# Design review of an antibody Fv against an archaeal Roadblock/LAMTOR2 domain-containing protein

Target sequence: METKSEKLLSELKKLANVGGIEGSAVVARNGLIIASDLPRDVDERRLGAMSATMMGAVETAAITLNKGTIKRVTAEIEKAILVAMGAGKKAVLVVSASPDANLGMLMVEMEERVKNIMEILGV

Starting Fv, numbered sequentially along each chain: VH: EVQLVQSGAEVKKPGSSVKVSCKASGYTKNQYESSWVRQAPGQGLEWMGVIILDFGKPNYAQKFQGRVTITADESTSTAYMELSSLRSEDTAVYYCARDNEEIELGYGYWGQGTLVTVSS VL: NFMLTQPHSVSESPGKTVTISCTRSSGNILSAPVQWYQQRPGSAPTTVIYEYTKRPSGVPDRFSGSIDSSSNSASLTISGLKTEDEADYYCQSEDISLQVAVFGGGTKLTVL

In silico complex, binder last:
């Protein structure tokens, strides 16, 4: 009845209820977009590739520092905050939010979405 | 235990197409993607593409873009690779491969290979 | 995109140790995990190392993997060589920007 793609999109739509969220995507670690709820002017393919590269680089930094595994990556840019959170080893949840977003609420909501996303992916 | 069983060897003429199947026996829900790798006689391994199984989202090596189609049928636990406009240099053994729970970022299961011979 | 370069062949006597290198031509070897596959003649590949250094269940501990960031390379080391180790060995990584996997050219290991 409901496909895994539809279930993932439903999880992304729940993020949109948090004030300040501008878009979100589920990205495979190889950079492929699995599901997205992004503005039409966003190049999804580039976002996917860059998100996966970013997570890989920060994971490498964590190994180098011998400080454990990554919990999340937060990047503050001029007009947005990007948050990436691993959904198992095979996927990443990426969110773009306004600089005014409540990061505490965003991170709590992302954690809940990641749990459900992992269940849907079977990871 | 999971085994990947591929369809049998094929002999094809240039310009035709081939479709190789890869069925997982003993399938578990811990498999995420199915990849295809070929090996020409006496040569190394060449990656062709991948599909994310439950989502039907393929991606292909640039060399094969436009000639390869990778699909999956989750109801039968079977992935397919179709290569069109065959040439003699497409003669190779074609392998399917999948991740498993332990080897999540690589290929934990490999099929036995399918020889495709392209000759006039 | 990048290439992964391996020696074409290596040989060594039973009981000895061999190391096979895998050098990434551009970008950083640490950007994506490196796997190693063994392929005996007439057989499908099997995984002997994943994520640079990890051994799958059932692979003997005489197989090990390592990284050398200064040479931008990963290596497979096989100690205590046995005649059954005679095979082709391939490294593999990913080019995430192109969303493709990349294999090294392969190394034929001969055990005398």
């Amino acid at each position: 009845m409901e496909t895994k793609s539809e279930k993932l999109l439903s999880e992304l739509k729940k993020l949109a209820n948090v004030g300040g969220i501008e878009g979100s995507a589920v990205v495979a670690r190889n950079g492929l977009i699995i599901a997205s709820d992004l503005p039409r002017d966003v190049d999804e393919r580039r976002l996917g590739a860059m998100s996966a590269t970013m997570m890989g680089a920060v994971e490498t930094a964590a190994i180098t520092l011998n400080k454990g595994t990554i919990k999340r990556v937060t990047a503050e840019i001029e007009k947005a905050i990007l948050v990436a959170m691993g959904a198992g080893k095979k996927a990443v949840l990426v969110v773009s939010a306004s600089p005014d977003a409540n990061l505490g609420m965003l991170m709590v909501e992302m954690e809940e979405r990641v749990k459900n996303i992992m269940e849907i992916l079977g990871v | 235990e999971v085994q990947l069983v591929q369809s049998g060897a094929e002999v094809k003429k240039p310009g035709s197409s081939v479709k190789v199947s890869c069925k997982a026996s003993g399938y578990t829900k811990n498999q995420y993607e199915s990849s295809w790798v070929r090996q020409a006689p006496g040569q190394g391994l060449e990656w062709m593409g991948v599909i994310i199984l439950d989502f039907g989202k393929p991606n292909y090596a640039q060399k094969f873009q436009g000639r390869v189609t990778i699909t999956a049928d989750e109801s039968t636990s079977t992935a397919y690779m179709e290569l069109s406009s065959l040439r003699s240099e497409d003669t190779a053994v074609y392998y399917c491969a999948r991740d498993n729970e332990e080897i999540e970022l690589g290929y934990g299961y490999w099929g036995q290979g399918t020889l495709v011979t392209v000759s006039s | 995109n990048f290439m992964l370069t391996q020696p074409h062949s290596v040989s060594e006597s039973p009981g000895k140790t061999v190391t096979i290198s895998c050098t990434r031509s551009s970008g950083n070897i640490l950007s994506a995990p490196v796997q190693w596959y063994q392929q005996r003649p007439g057989s499908a590949p099997t995984t002997v190392i994943y994520e640079y250094t990890k051994r799958p269940s059932g692979v003997p501990d005489r197989f090990s993997g390592s990284i050398d960031s200064s040479s931008n390379s990963a290596s497979l080391t096989i100690s205590g060589l046995k005649t059954e180790d005679e095979a082709d060995y391939y490294c593999q990584s990913e080019d995430i920007s192109l969303q493709v996997a990349v294999f090294g050219g392969g190394t034929k290991l001969t055990v005398l």

All structures and binding outcomes described here were computed, not measured.

## Light-chain CDR3 near target Asn30

In round 1, incorporating light-chain I96M did not appreciably alter predicted affinity. The original isoleucine rested against target Asn30 and Ala52, whereas methionine only grazed those residues and Arg29. The longer, more flexible side chain apparently found no firmer seat, and the starting design remained the current lead.

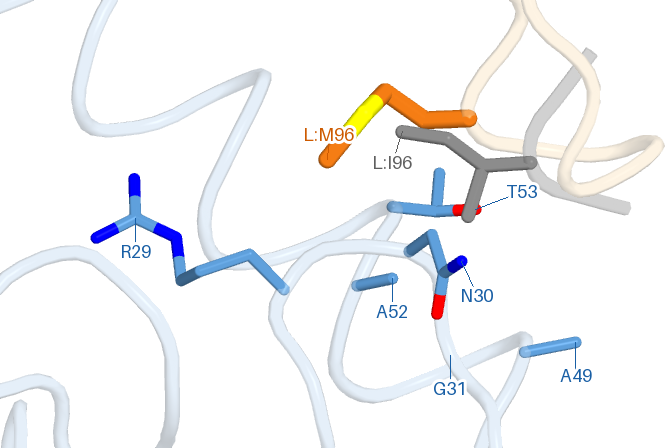
Light-chain I96M, with the old side chain in gray, the new one in orange and target residues, including Arg29, Asn30 and Ala52, in blue. Dashes in these pictures mark polar contacts in a single prediction; only those that persist from model to model count as bonds in the text.

In round 2, the light-chain I96L variant was predicted to perform better against the target than the current lead. Leucine kept the contact with target Asn30 and met Thr53 in place of Ala52. Elsewhere, heavy-chain Asn59 gained a hydrogen bond to target Arg45, and the backbones of heavy-chain Asn100 and Ile103 bonded to target Lys90, which lost its packing with heavy-chain Glu104. Since isoleucine, methionine and leucine are all hydrophobic, the advantage probably lay in shape. I96L was carried forward.

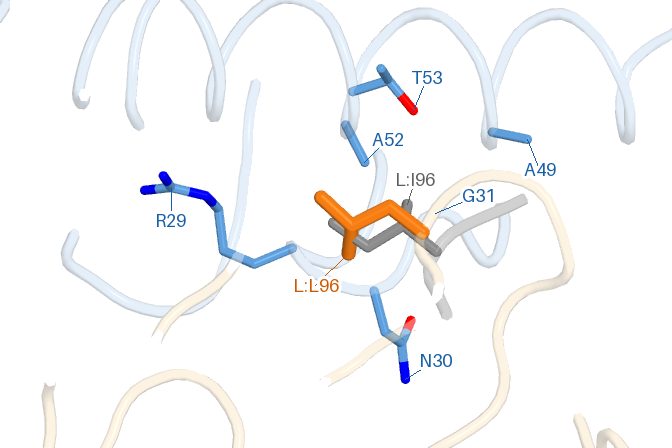
Light-chain I96L beside target Asn30, Ala52 and Thr53.

## The heavy chain along target Leu32 to Ile34, Lys89 and Lys90

Relative to the current lead, heavy-chain K57T/P58T made the modelled interaction stronger in round 3. Lys57 had only brushed target Leu32, Ile33 and Ile34, while the shorter Thr57 settled against Leu32 and hydrogen-bonded to the backbone of Ile33. Pro58 had made no consistent contact, and Thr58 lightly touched target Leu32 and Arg45. Replacing proline may also have relaxed the loop, but this round could not separate the two edits. Both were kept.

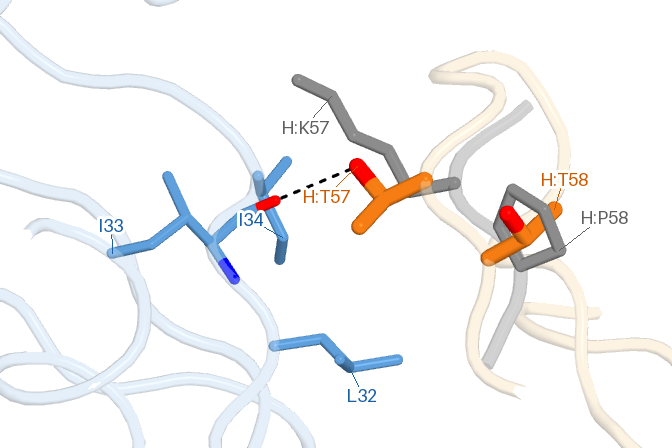
Heavy-chain K57T/P58T with target Leu32, Ile33 and Ile34.

Round 4, heavy-chain Y32L, registered an increase in predicted affinity. Leucine lay against target Ile34 and Lys90 just as tyrosine had, so the differences were in its surroundings. Heavy-chain Ile52 reached target Ile34, while target Lys90 gained packing from heavy-chain Asp99 and a hydrogen bond from the backbone of heavy-chain Asn30. Backbone bonds from heavy-chain Glu102 and Ile103 to target Lys89 and Lys90, respectively, disappeared, as did the contact of heavy-chain Glu104 with target Arg29. The smaller side chain may have let its neighbors settle closer. Y32L joined the current lead.

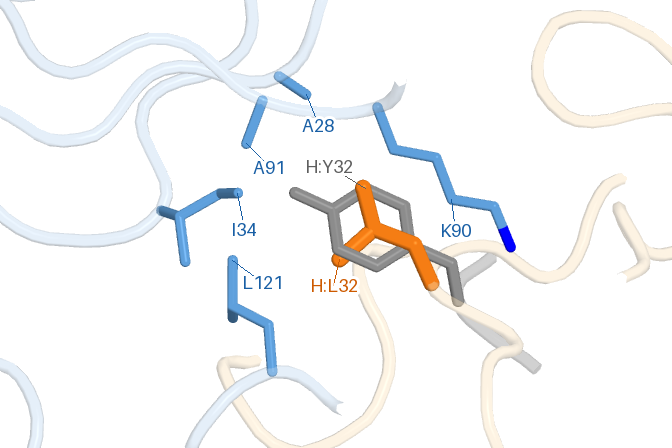
Heavy-chain Y32L among target Ala28, Ile34, Lys90 and Leu121.

With heavy-chain E104L in round 5, computed affinity stayed about where it was. Glutamate had lain along target Lys89 and Lys90, and leucine shifted to Arg29 and Lys89. Heavy-chain Glu102 regained its backbone bond to target Lys89, and heavy-chain Leu105 met target Asn30. However, heavy-chain Asn30 lost its bond to target Lys90, and heavy-chain Ile52 left target Ile34. These changes may have cancelled out, and Glu104 was retained.

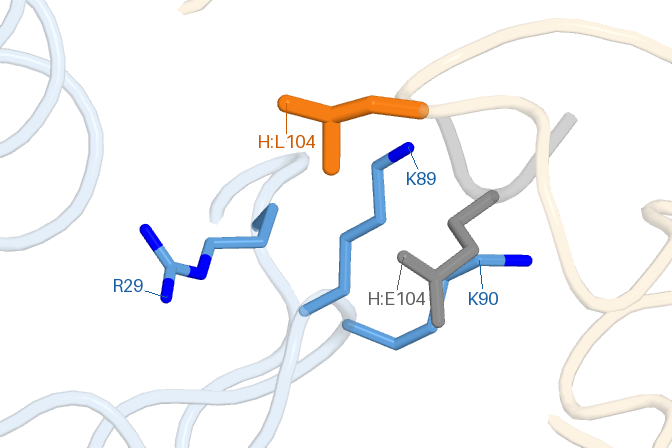
Heavy-chain E104L near target Arg29, Lys89 and Lys90.

## Contacts at target Thr60, Lys89 and Arg45

Incorporating light-chain L30A in round 6 left predicted affinity essentially unchanged. Like leucine, alanine touched target Thr60 and hydrogen-bonded to it through its own backbone, which suggested that the larger side chain added little. Heavy-chain Ile52 and Asp99 lost their packing against target Ile34 and Lys90, respectively, at no evident cost. The edit was not kept.

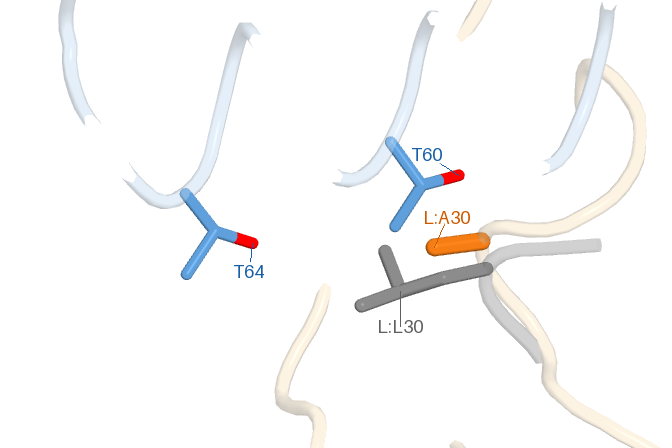
Light-chain L30A beside target Thr60 and Thr64.

In round 7, the heavy-chain E104V variant performed on par with the current lead in the predictions. Valine traded target Lys90 for Arg29 and kept Lys89, as leucine had. Heavy-chain Glu102 and Leu105 made the same gains as in round 5, and heavy-chain Ile52 again left target Ile34. The position seemed not to need a negative charge, perhaps because the hydrocarbon stems of lysine and arginine also accept nonpolar partners. Glu104 stayed.

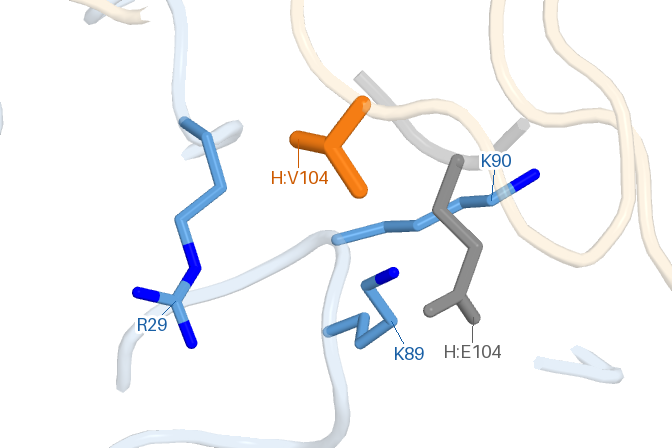
Heavy-chain E104V with target Arg29, Lys89 and Lys90.

Relative to the current lead, light-chain Q99K weakened the predicted interaction in round 8. Glutamine had fitted against target Gly31, Leu32 and Ala49, hydrogen-bonding to the backbones of Gly31 and Arg45 and to the Arg45 side chain. Lysine preserved the packing but bonded only to the Arg45 backbone. An amide can both donate and accept hydrogen bonds, whereas lysine's side chain only donates, and here it brought positive charge near an arginine. Either difference could have explained the decline, and the edit was dropped.

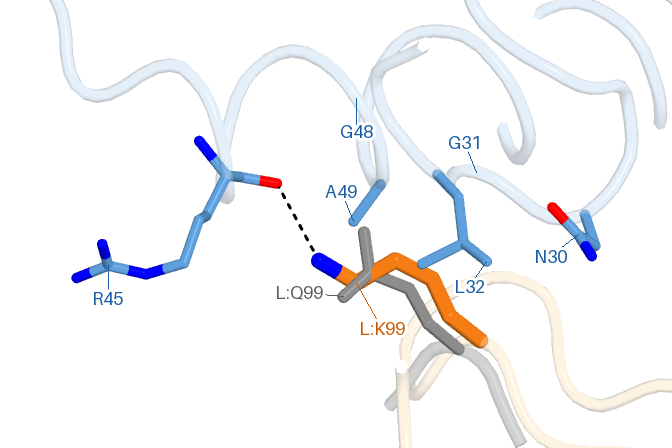
Light-chain Q99K among target Gly31, Leu32, Arg45 and Ala49.

## Heavy-chain CDR2 and the CDR1 loops

With heavy-chain T57K in round 9, modelled affinity held roughly steady. Threonine's packing against target Leu32 and Ile33, and its bond to the Ile33 backbone, gave way to a lysine contact with Ile34. Light-chain Glu94 reached target Asn30, and light-chain Gln99 moved its packing from target Ala49 to Arg45. This reversal suggested that the threonine hydrogen bond was dispensable and that P58T may have mattered more in round 3, although Y32L had been added since. The current lead kept Thr57.

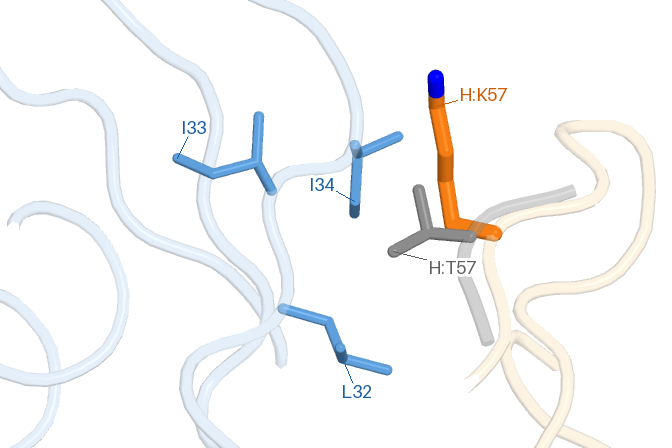
Heavy-chain T57K alongside target Leu32, Ile33 and Ile34.

Round 10, heavy-chain Q31D, came out level in predicted affinity. Both glutamine and aspartate merely skimmed target Lys90. The added negative charge formed no salt bridge, so being near the lysine was apparently not enough. The edit was set aside.

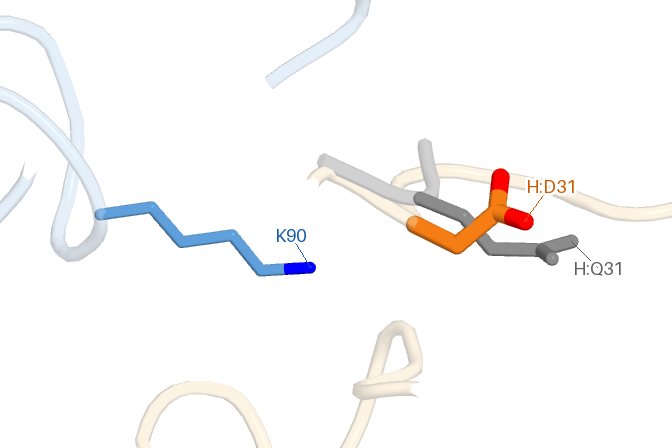
Heavy-chain Q31D near target Lys90.

In round 11, incorporating T57L/L30Q, the first a heavy-chain edit and the second a light-chain edit, reduced predicted affinity. Heavy-chain Leu57 leaned on target Ile34, giving up Leu32 and Ile33 along with the backbone bond. Light-chain Gln30 still touched target Thr60, but its backbone no longer bonded to it. Heavy-chain Leu32 lost target Ile34, and light-chain Gln99 lost target Ala49. Meanwhile, heavy-chain Asn30 formed a backbone-to-backbone bond with target Gly122, and light-chain Glu94 met target Asn30.

Because lysine at heavy-chain position 57 had made a similar switch without penalty, the lost Thr60 bond was a plausible cause, but neither edit was tested alone. Both were discarded.

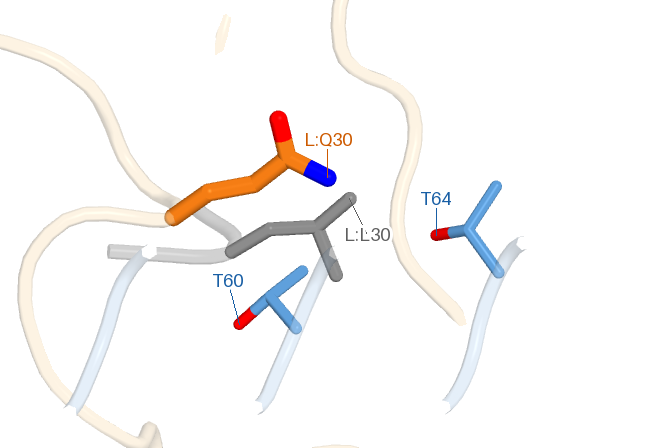
Light-chain L30Q with target Thr60 and Thr64.

## The light-chain rim near target Lys89 and Thr53

In round 12, the light-chain K54D variant was predicted to bind about as well as the current lead. Lys54 had sat close to the similarly charged target Lys89, while aspartate made no lasting contact. Removing a possible repulsion brought no clear benefit, perhaps because solvent already screened the charges. Lys54 remained.

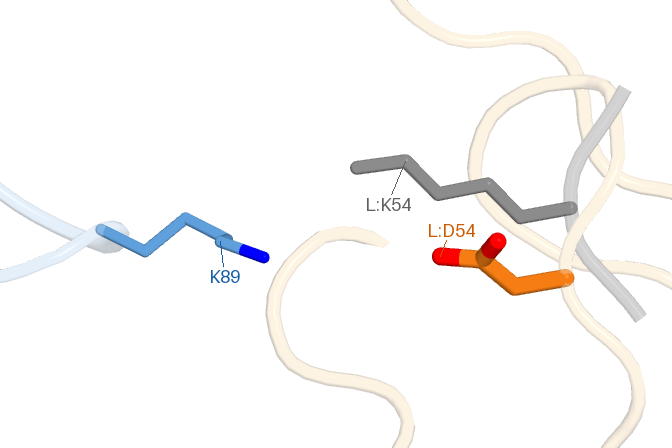
Light-chain K54D and target Lys89.

Relative to the current lead, light-chain S97N made the computed interaction neither stronger nor weaker in round 13. Serine and asparagine each made only glancing contact with target Ala49 and Thr53, so exchanging these small polar residues probably had little to act on. The edit was not adopted.

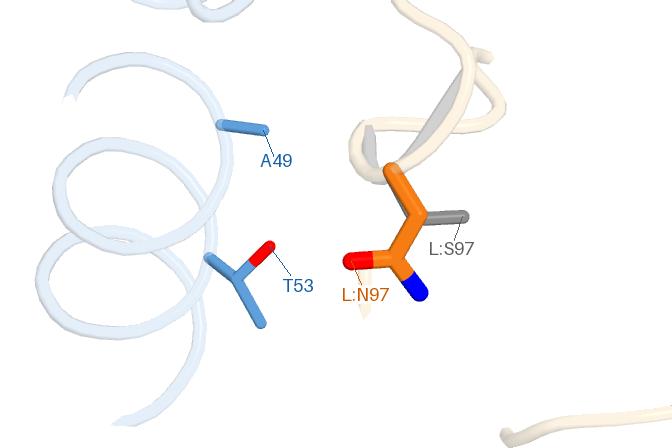
Light-chain S97N near target Ala49 and Thr53.

## The heavy chain at the target's termini

With heavy-chain F55W in round 14, predicted affinity fell. Phenylalanine had nestled among target Lys4, Ser5, Leu8, Ile34 and Leu121. Tryptophan kept all of these and added Ile120, so the contacts alone did not explain the result. The bulkier indole may have fitted this largely hydrophobic patch less comfortably. Phe55 was retained.

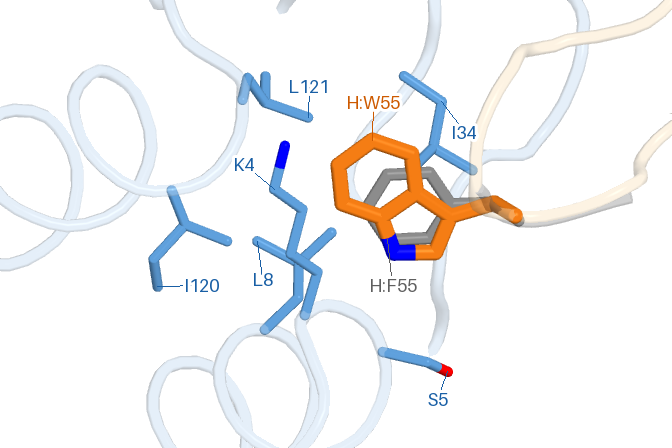
Heavy-chain F55W among target Lys4, Ser5, Leu8, Ile34, Ile120 and Leu121.

Round 15, heavy-chain N30S, registered no clear change in computed affinity. Serine kept the backbone hydrogen bond to target Lys90 but lost asparagine's contact with target Gly122, which therefore appeared to contribute little. The current lead stood.

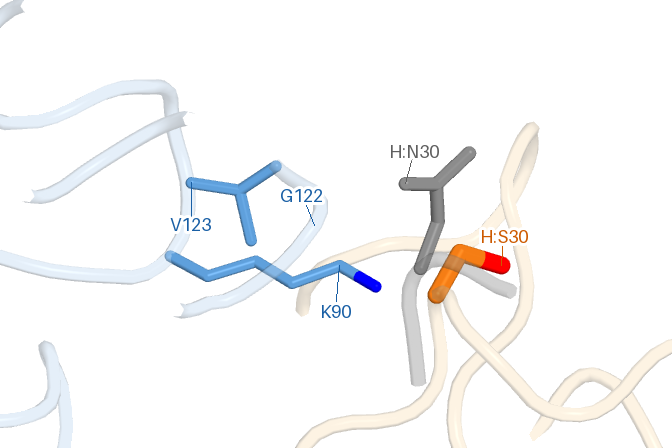
Heavy-chain N30S beside target Lys90, Gly122 and Val123.

## The whole interface

The best design overall was the one from round 4, combining light-chain I96L with heavy-chain Y32L/K57T/P58T. It was predicted to bind far better than the starting Fv, and its interface was modelled with confidence.

Final sequence: VH: EVQLVQSGAEVKKPGSSVKVSCKASGYTKNQLESSWVRQAPGQGLEWMGVIILDFGTTNYAQKFQGRVTITADESTSTAYMELSSLRSEDTAVYYCARDNEEIELGYGYWGQGTLVTVSS VL: NFMLTQPHSVSESPGKTVTISCTRSSGNILSAPVQWYQQRPGSAPTTVIYEYTKRPSGVPDRFSGSIDSSSNSASLTISGLKTEDEADYYCQSEDLSLQVAVFGGGTKLTVL

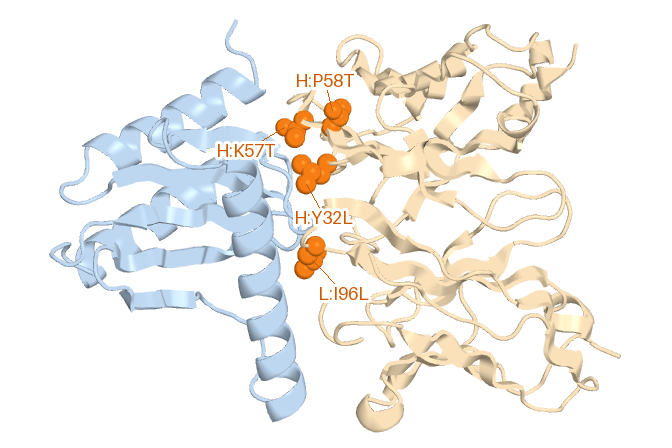
The final complex, with the target in pale blue, the binder in pale orange and side chains that differ from the start as orange spheres.

On the heavy chain, the predictions favored moderately sized hydrophobic side chains around target Ile34: leucine over tyrosine at position 32 and phenylalanine over tryptophan at 55, with Ile52 alongside. They also favored threonines at 57 and 58 as a pair, although lysine served about equally at 57. Salt bridges linked heavy-chain Asp54 to target Lys4, heavy-chain Asp99 to target Lys90 and light-chain Glu51 to target Lys89, but no edit tested their value.

On the light chain, the predictions favored leucine at 96, against target Asn30, and glutamine at 99, whose amide bonded to target Gly31 and Arg45. Light-chain position 30 accepted leucine or alanine, both of which preserved the backbone bond to target Thr60.

The edits to avoid, on these predictions, were light-chain Q99K, heavy-chain F55W, and heavy-chain T57L combined with light-chain L30Q. Adding acidic residues loosely near the target's lysines, making heavy-chain position 104 hydrophobic and exchanging small polar residues at the rim brought no predicted gain.